Antibody Fv variants against a Rubrobacter ArsR/SmtB family metalloregulator

The site on this Rubrobacter ArsR/SmtB family transcription factor mixes arginines and a lysine with hydrophobic and small polar side chains, spread over helices, strands and a connecting loop. A binder has to cover that surface while compensating the charged groups for the water they lose.

Target: MRPMHGTRRTRPAEAGPADAHIAPEIREASELLKVLGDLTRMRLLCALLREGELSVGGLQAALGMSQSAVSHQLRVLRDARLVGFERSGKTVRYSLADDHVRDLLRVVLEHARHD

Starting Fv: VH: EVQLVESGGGLVQPGGSLRLSCAASGFTLNNNVINWVRQAPGKGLEWVGEILIILDDSTTHYAESVKGRFTISRDDSKNSLYLQMNSLKTEDTAVYYCARQELVDDPSEPSNPDGDPWGQGTTVTVSS VL: DIVMTQTPLSLSVTPGQPASISCKSSQSVLDSDGKTELNWVLQKPGQSPQRLIYEVSNRASGVPDRFSGSGSGTDFTLKISRVEAEDVGVYYCMQSLKPMTFGQGTKLEIK

Backbone model:
């Protein structure tokens, strides 16, 4: 047993005594799926899956969203390590963070496509 | 009008510390790269470091000659950047400039011909 | 690091005559968006640097049309068609594809 014991909520949300029996990777996967459970963020991730990489302007065009709305969604996705970015010259280009994110999205979309 | 103004230069002994400021006006820091560039007396321009600013995120990169000693930070409330210089050496003696590189969100858009100002510089002298 | 090499390192020019400065980059500065991130910067005596040319050949605002930039690949040139007294200073080429690197500078003086 260890930290942040007691009943205080001073770190990621819902630590409690029952959590001492949950493998950390299961908790992290749960938080990741909560981020993916948003339609706007799924649309953004799918645009990156199809295009490979896009600037904020490219994502605006693909999604029909304002620059500020795209930028805010990208921040959430970056914090969740679902997207990465790289500056080249005057542009920042976003892509899916790694092959695991790419594979996850493909599997989820394949499952959602019933026949 | 887009402007950058550096301040905080002065005389410091080797091993000392100094913090420089770069105050921005006419634009907000978001969606820019701000560079620190220095010029030793009688020498050319030398890049020191950069901060890439995307909303409340930022990423910094430094020249090898200053890595581990210099740190760039931001203060959005003052629309300003800081260069914290620690473990100063005589070879750090220079005029320090900040310079903007405006980012472009849409890669098909033309670049802004007014977009990349330099500040007027602040002088740092590291001497015994 | 992308190394920028300028030639010549100094020029002495009679007013009204042309000047030419060469810049070589150690690798391509062409971005994937098709823009080449090669810039020219002028530092007049006692002043801070100011941008003259961006993306190889575009003049920054307020820069006279006697300044022109050209080049491709790794070879770039700044030309001044008719040098004037106010053109004295040090000219730097600079790439902005990656963290900035500068050429050594070319000092232009009037004969």
């Amino acid at each position: 047993m260890r930290p942040m014991h007691g009943t205080r909520r001073t770190r990621p949300a819902e630590a409690g005594p029952a959590d001492a029996h949950i493998a950390p990777e299961i908790r992290e996967a749960s938080e990741l799926l909560k981020v993916l459970g948003d339609l706007t963020r799924m649309r953004l991730l799918c645009a990156l899956l199809r295009e490979g990489e896009l600037s904020v302007g490219g994502l605006q065009a693909a999604l029909g969203m304002s620059q500020s709305a795209v930028s805010h969604q990208l921040r959430v996705l970056r914090d969740a390590r679902l997207v990465g970015f790289e500056r080249s010259g005057k542009t920042v280009r976003y892509s899916l963070a790694d092959d695991h994110v790419r594979d996850l999205l493909r599997v989820v979309l394949e499952h959602a496509r019933h026949d | 009008e887009v402007q950058l103004v550096e301040s905080g230069g002065g005389l410091v002994q080797p091993g000392g510390s100094l913090r420089l400021s770069c105050a921005a006006s006419g634009f907000t820091l978001n969606n820019n790269v701000i560079n620190w560039v220095r010029q030793a007396p009688g020498k050319g321009l030398e890049w020191v470091g950069e901060i890439l600013i995307i909303l409340d995120d930022s990423t910094t990169h430094y020249a090898e000659s200053v890595k581990g000693r210099f740190t760039i930070s931001r203060d959005d409330s003052k629309n300003s950047l800081y260069l914290q210089m620690n473990s100063l050496k005589t070879e750090d003696t220079a005029v320090y400039y900040c310079a903007r590189q405006e980012l472009v969100d849409d890669p098909s858009e033309p670049s802004n011909p007014d977009g990349d100002p330099w500040g007027q510089g602040t002088t740092v002298t590291v001497s015994s | 690091d992308i190394v920028m090499t300028q030639t010549p390192l100094s020029l002495s020019v009679t007013p009204g005559q042309p000047a030419s400065i060469s810049c070589k980059s150690s690798q391509s500065v062409l971005d994937s968006d098709g823009k080449t991130e090669l810039n020219w910067v002028l530092q007049k005596p006692g002043q801070s640097p100011q941008r003259l040319i961006y993306e190889v050949s575009n003049r920054a605002s307020g820069v006279p049309d006697r300044f022109s930039g050209s080049g491709s690949g790794t070879d770039f040139t700044l030309k001044i068609s008719r040098v004037e007294a106010e053109d004295v200073g040090v000219y730097y080429c600079m790439q902005s594809l990656k963290p900035m690197t500068f050429g050594q500078g070319t000092k232009l003086e009037i004969k």

Every structure and binding effect here is computed rather than measured. Numbering is sequential along each chain. Antibody residues are labelled VH or VL, and unlabelled residues belong to the target.

Round 1. The VH p.Leu103Asp variant is compared with the starting sequence, and its predicted binding is far worse. The CDR-H3 leucine rests against target Arg87 and Lys90, whereas the variant yields no reliable complex. Aspartate might seem suited to these basic neighbours, but the position probably needs nonpolar contact with their hydrocarbon stems.

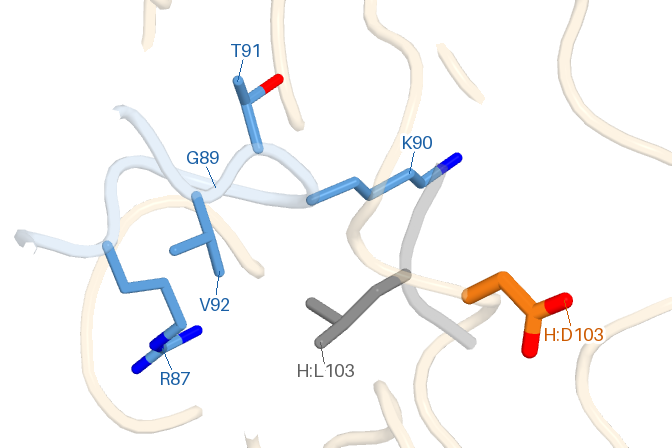
VH p.Leu103Asp near Arg87, Lys90 and Val92, with the old side chain gray, the new one orange and target residues blue. In every panel, a dashed line is a polar contact in that particular model; some don't hold up in repeat predictions, and the text doesn't count them.

Round 2. The modelled complex suggests that VH p.Leu55His tightens binding relative to the start. Both side chains touch target Ser71 from CDR-H2, and VH Leu52 loses contact with Arg87, so the contacts do not explain the gain. This variant becomes the parent sequence.

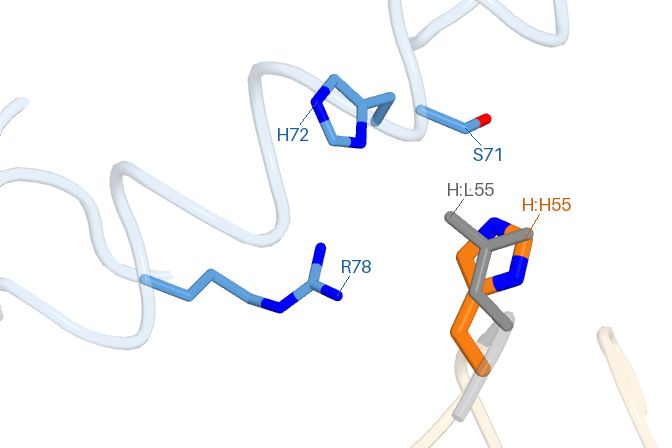
VH p.Leu55His beside target Ser71, His72 and Arg78.

Round 3. The thing to know about VH p.Glu50Ile/VH p.Asp57Gly/VL p.Asp31Leu is that it greatly weakens the predicted interaction. The original carboxylates pair with target Arg87, Arg78 and Arg93, respectively, and the variant cannot be placed with confidence. Removing these salt bridges is the likely cause, though their separate costs are unknown. The parent sequence stays.

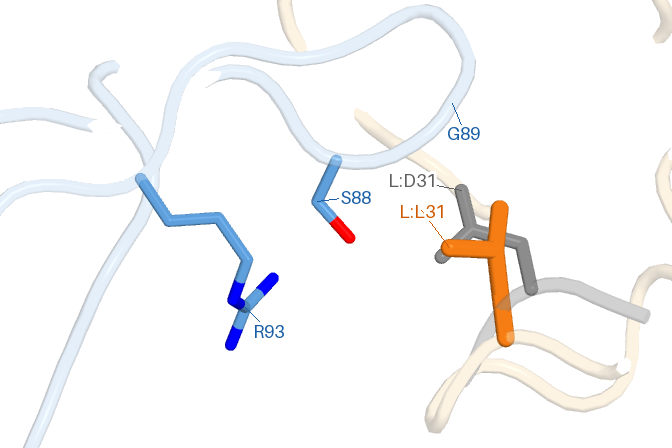
VL p.Asp31Leu beside target Ser88, Gly89 and Arg93.

Round 4. With VH p.Asp105Thr, the binder is a predicted hit comparable to the parent sequence, which is retained. Aspartate touches target Val56 and hydrogen-bonds with Ser55, Gly57 and Gln67, partly through backbone atoms. Threonine simply lies against Val56 and Gln67, suggesting that packing can substitute for those bonds.

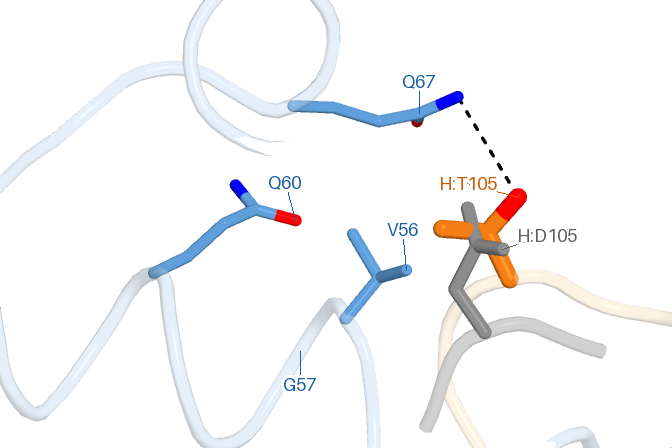
VH p.Asp105Thr among target Val56, Gly57, Gln60 and Gln67.

Round 5. The VL p.Glu55Met variant is assessed against the parent sequence, and its computed binding is worse. The CDR-L2 glutamate forms a salt bridge with target Lys90, which neutral methionine only grazes. VH Ser111 also leaves Lys90, and VL Asp31 loses its bonds to Ser88 and Arg93 as VL Asp33 takes up that arginine. The penalty may reflect both lost charge and rearrangement, and the mutation is dropped.

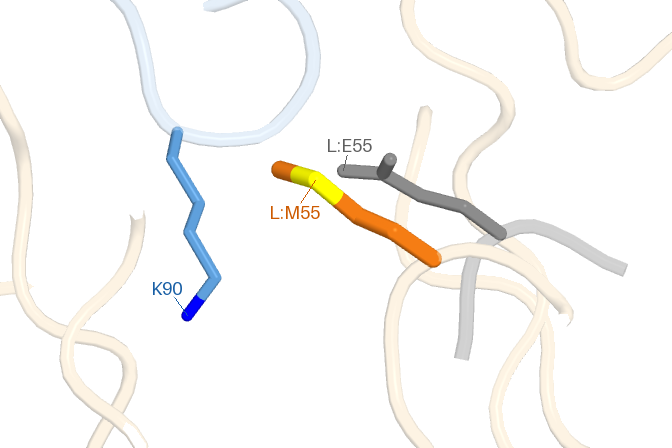
VL p.Glu55Met beside target Lys90.

Round 6. Modelling suggests that VH p.Ile54Arg/VL p.Glu37Val/VL p.Leu97Phe loosens binding greatly versus the parent sequence. VH Arg54 adds a hydrogen bond to target Tyr94, and VL Phe97 adds contact with Ser88. However, VL Val37 cannot keep glutamate's salt bridge to Lys90, and VL Asp31 again loses its bonds. These losses, or an added positive charge facing a basic site, may outweigh the gains. None of the mutations is kept.

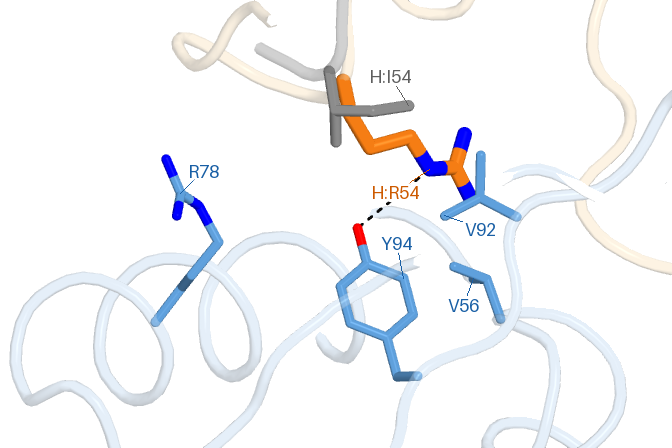
VH p.Ile54Arg near target Arg78, Val92 and Tyr94.

Round 7. The main point about VH p.Val104Leu/VH p.Asp105Ile/VL p.Glu37Tyr is that it strengthens the predicted interaction. VH Leu104 preserves the backbone hydrogen bond and packing with target Lys90, while VH Ile105 trades aspartate's polar bonds for packing against Gln67. VL Tyr37 covers Gly89 and Lys90 and hydrogen-bonds to the lysine's backbone. A closer fit apparently offsets the loss of the Lys90 salt bridges from VL Glu37 and VL Glu55, though no single mutation can be credited. All three enter the parent sequence.

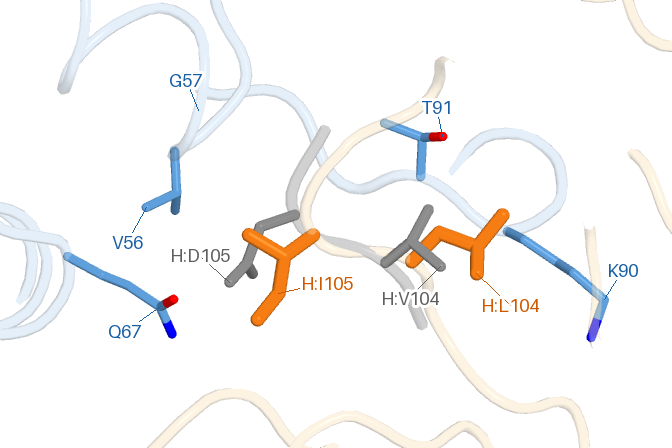
VH p.Val104Leu/VH p.Asp105Ile near target Val56, Gln67 and Lys90.

Round 8. With VL p.Tyr37Thr, the binder is a far weaker predicted hit than the parent sequence. The short threonine scarcely reaches target Gly89 and loses both the packing and the hydrogen bond with Lys90. New hydrogen bonds elsewhere do not compensate. Tyrosine's reach from CDR-L1 seems important, and it stays.

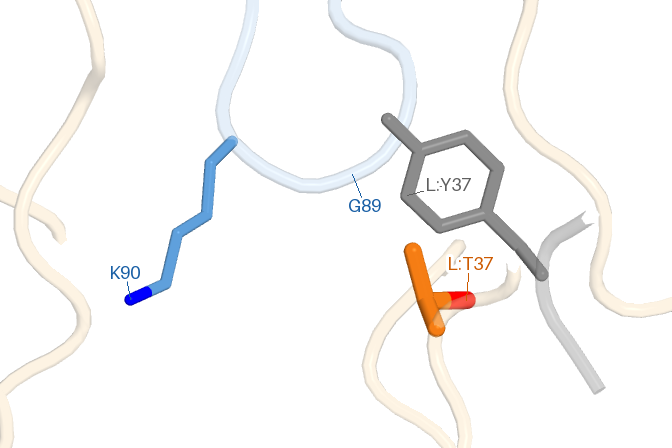
VL p.Tyr37Thr beside target Gly89 and Lys90.

Round 9. The VH p.Ile54Val/VH p.Asp56Gly/VL p.Asp31Asn variant is set against the parent sequence, and its predicted binding is worse. VH Val54 keeps contact with target Val92 and adds Phe85. VH Gly56 gives up the Arg75 salt bridge, and VL Asn31 still bonds to Ser88 but no longer pairs with Arg93. Lost charge pairing is a plausible cause, but the effects are not separated. The set is discarded.

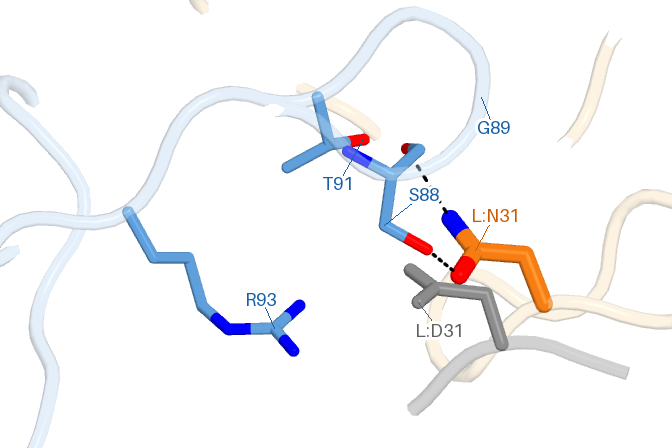
VL p.Asp31Asn near target Ser88 and Arg93.

Round 10. The modelled complex suggests that VH p.His55Leu tightens binding, and the parent sequence takes this mutation. Leucine forgoes the hydrogen bond that histidine now makes to target Ser71, but touches both Ser71 and hydrophobic Val56. This reverses round 2, so the preference may depend on the intervening mutations or reflect uncertainty in the prediction.

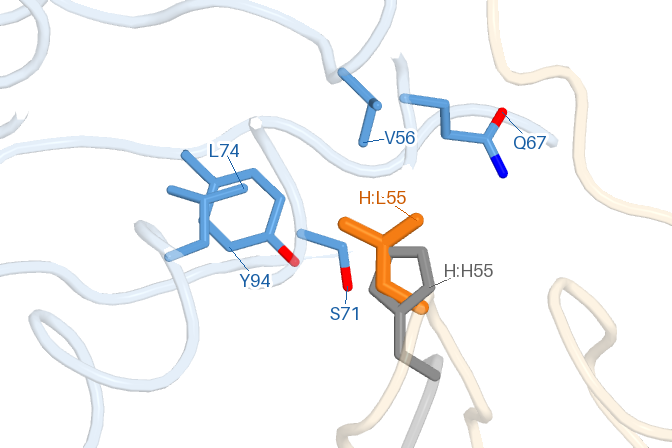
VH p.His55Leu near target Val56, Ser71 and Leu74.

Round 11. What matters about VL p.Lys98Glu is that it leaves the predicted interaction about the same. A backbone hydrogen bond to target Arg87 gives way to a marginal contact, and no salt bridge forms. Side-chain charge seems to count for little at this CDR-L3 position, and lysine is retained.

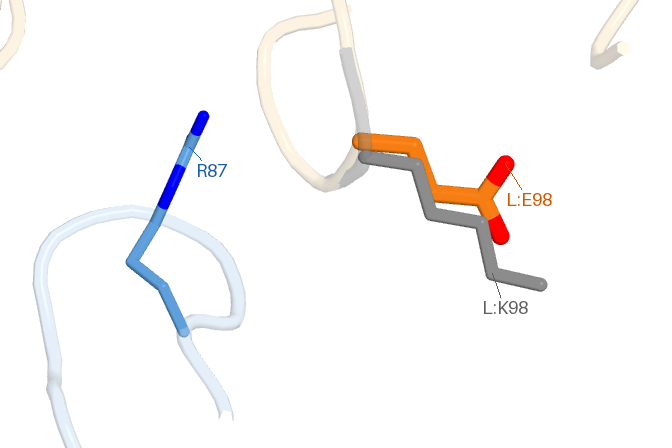
VL p.Lys98Glu beside target Arg87.

Round 12. With VH p.Asp56Asn, the binder is predicted to be on a par with the parent sequence. The salt bridge to target Arg75 disappears and asparagine finds no lasting partner, so this ion pair appears dispensable on its own. Aspartate stays.

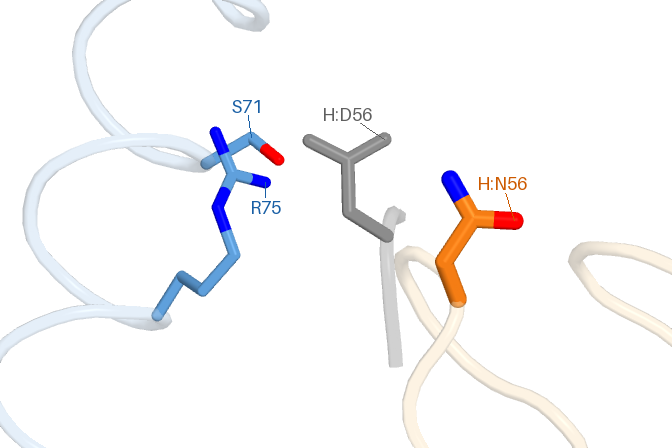
VH p.Asp56Asn near target Ser71 and Arg75.

Round 13. The VH p.Leu103Trp variant is compared with the parent sequence, and its computed binding is far worse. Leucine now nestles among target Arg87, Lys90 and Val92, while tryptophan gives no trustworthy binding geometry. The indole is probably too large for this space, and leucine is kept.

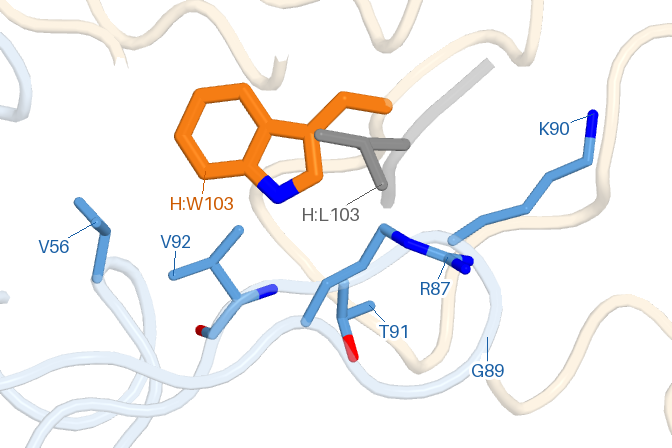
VH p.Leu103Trp among target Arg87, Lys90 and Val92.

Round 14. Modelling suggests that VH p.Thr59Ser does not appreciably change binding. Both residues lean on target Phe85, so threonine's methyl group seems to add little. The parent sequence is unchanged.

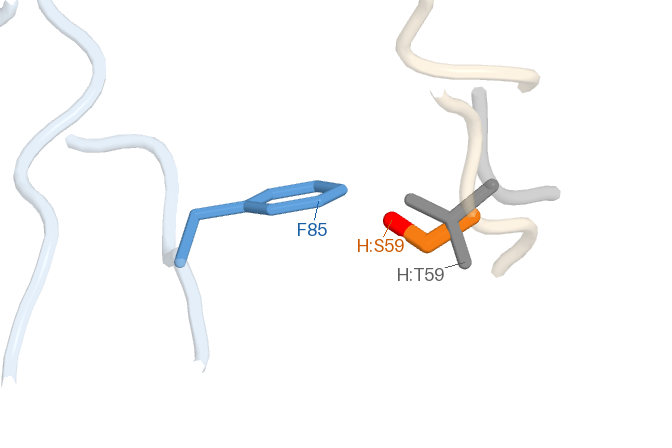
VH p.Thr59Ser beside target Phe85.

Round 15. The thing to note about VH p.Asp56Glu is that it weakens the predicted interaction. The salt bridge with target Arg75 is replaced by packing and a backbone hydrogen bond. Asparagine loses that bridge without penalty, so glutamate's extra length is the likelier problem. The mutation is not kept.

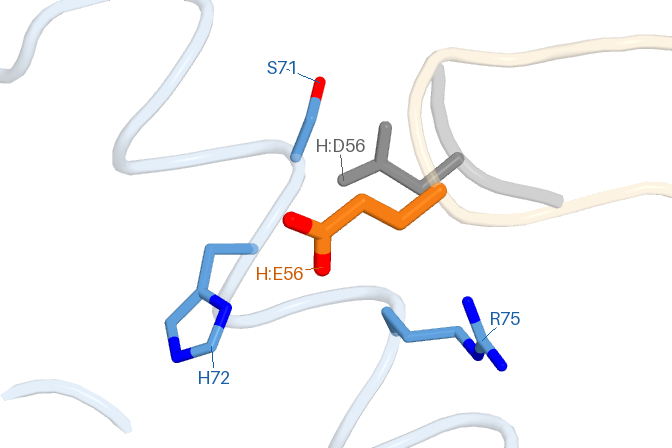
VH p.Asp56Glu near target Ser71, His72 and Arg75.

The best-ranked design is the parent sequence from round 10, which differs from the start by VH p.Val104Leu/VH p.Asp105Ile/VL p.Glu37Tyr. It is predicted to bind far better than the start, with a confidently modelled interface.

Final Fv: VH: EVQLVESGGGLVQPGGSLRLSCAASGFTLNNNVINWVRQAPGKGLEWVGEILIILDDSTTHYAESVKGRFTISRDDSKNSLYLQMNSLKTEDTAVYYCARQELLIDPSEPSNPDGDPWGQGTTVTVSS VL: DIVMTQTPLSLSVTPGQPASISCKSSQSVLDSDGKTYLNWVLQKPGQSPQRLIYEVSNRASGVPDRFSGSGSGTDFTLKISRVEAEDVGVYYCMQSLKPMTFGQGTKLEIK

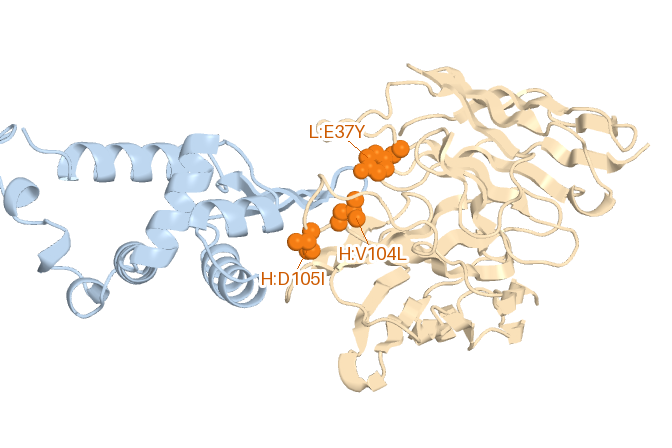
The final complex, with the target pale blue, the binder pale orange and side chains that differ from the start as orange spheres.

The predictions favor a close fit around the target's Arg87 to Val92 segment. The clearest preferences are a medium-sized aliphatic residue, leucine, at VH 103 and a tyrosine at VL 37 that reaches Gly89 and Lys90. VH Leu104 and VH Ile105 are favored together with that tyrosine. VH Leu52 and VH Ile54 cover Phe85 and Val92, and in this setting leucine is preferred at VH 55.

Around this core, the predictions favor keeping VH Glu50, VH Asp57 and VL Asp31 opposite Arg87, Arg78 and Arg93, although that evidence comes from combined mutations. VH 56 accepts aspartate or asparagine, and VH 59 and VL 98 tolerate the changes tried. The models argue against an acid or a bulky ring at VH 103, a short side chain at VL 37, glutamate at VH 56, methionine at VL 55, and removing several interface carboxylates at once.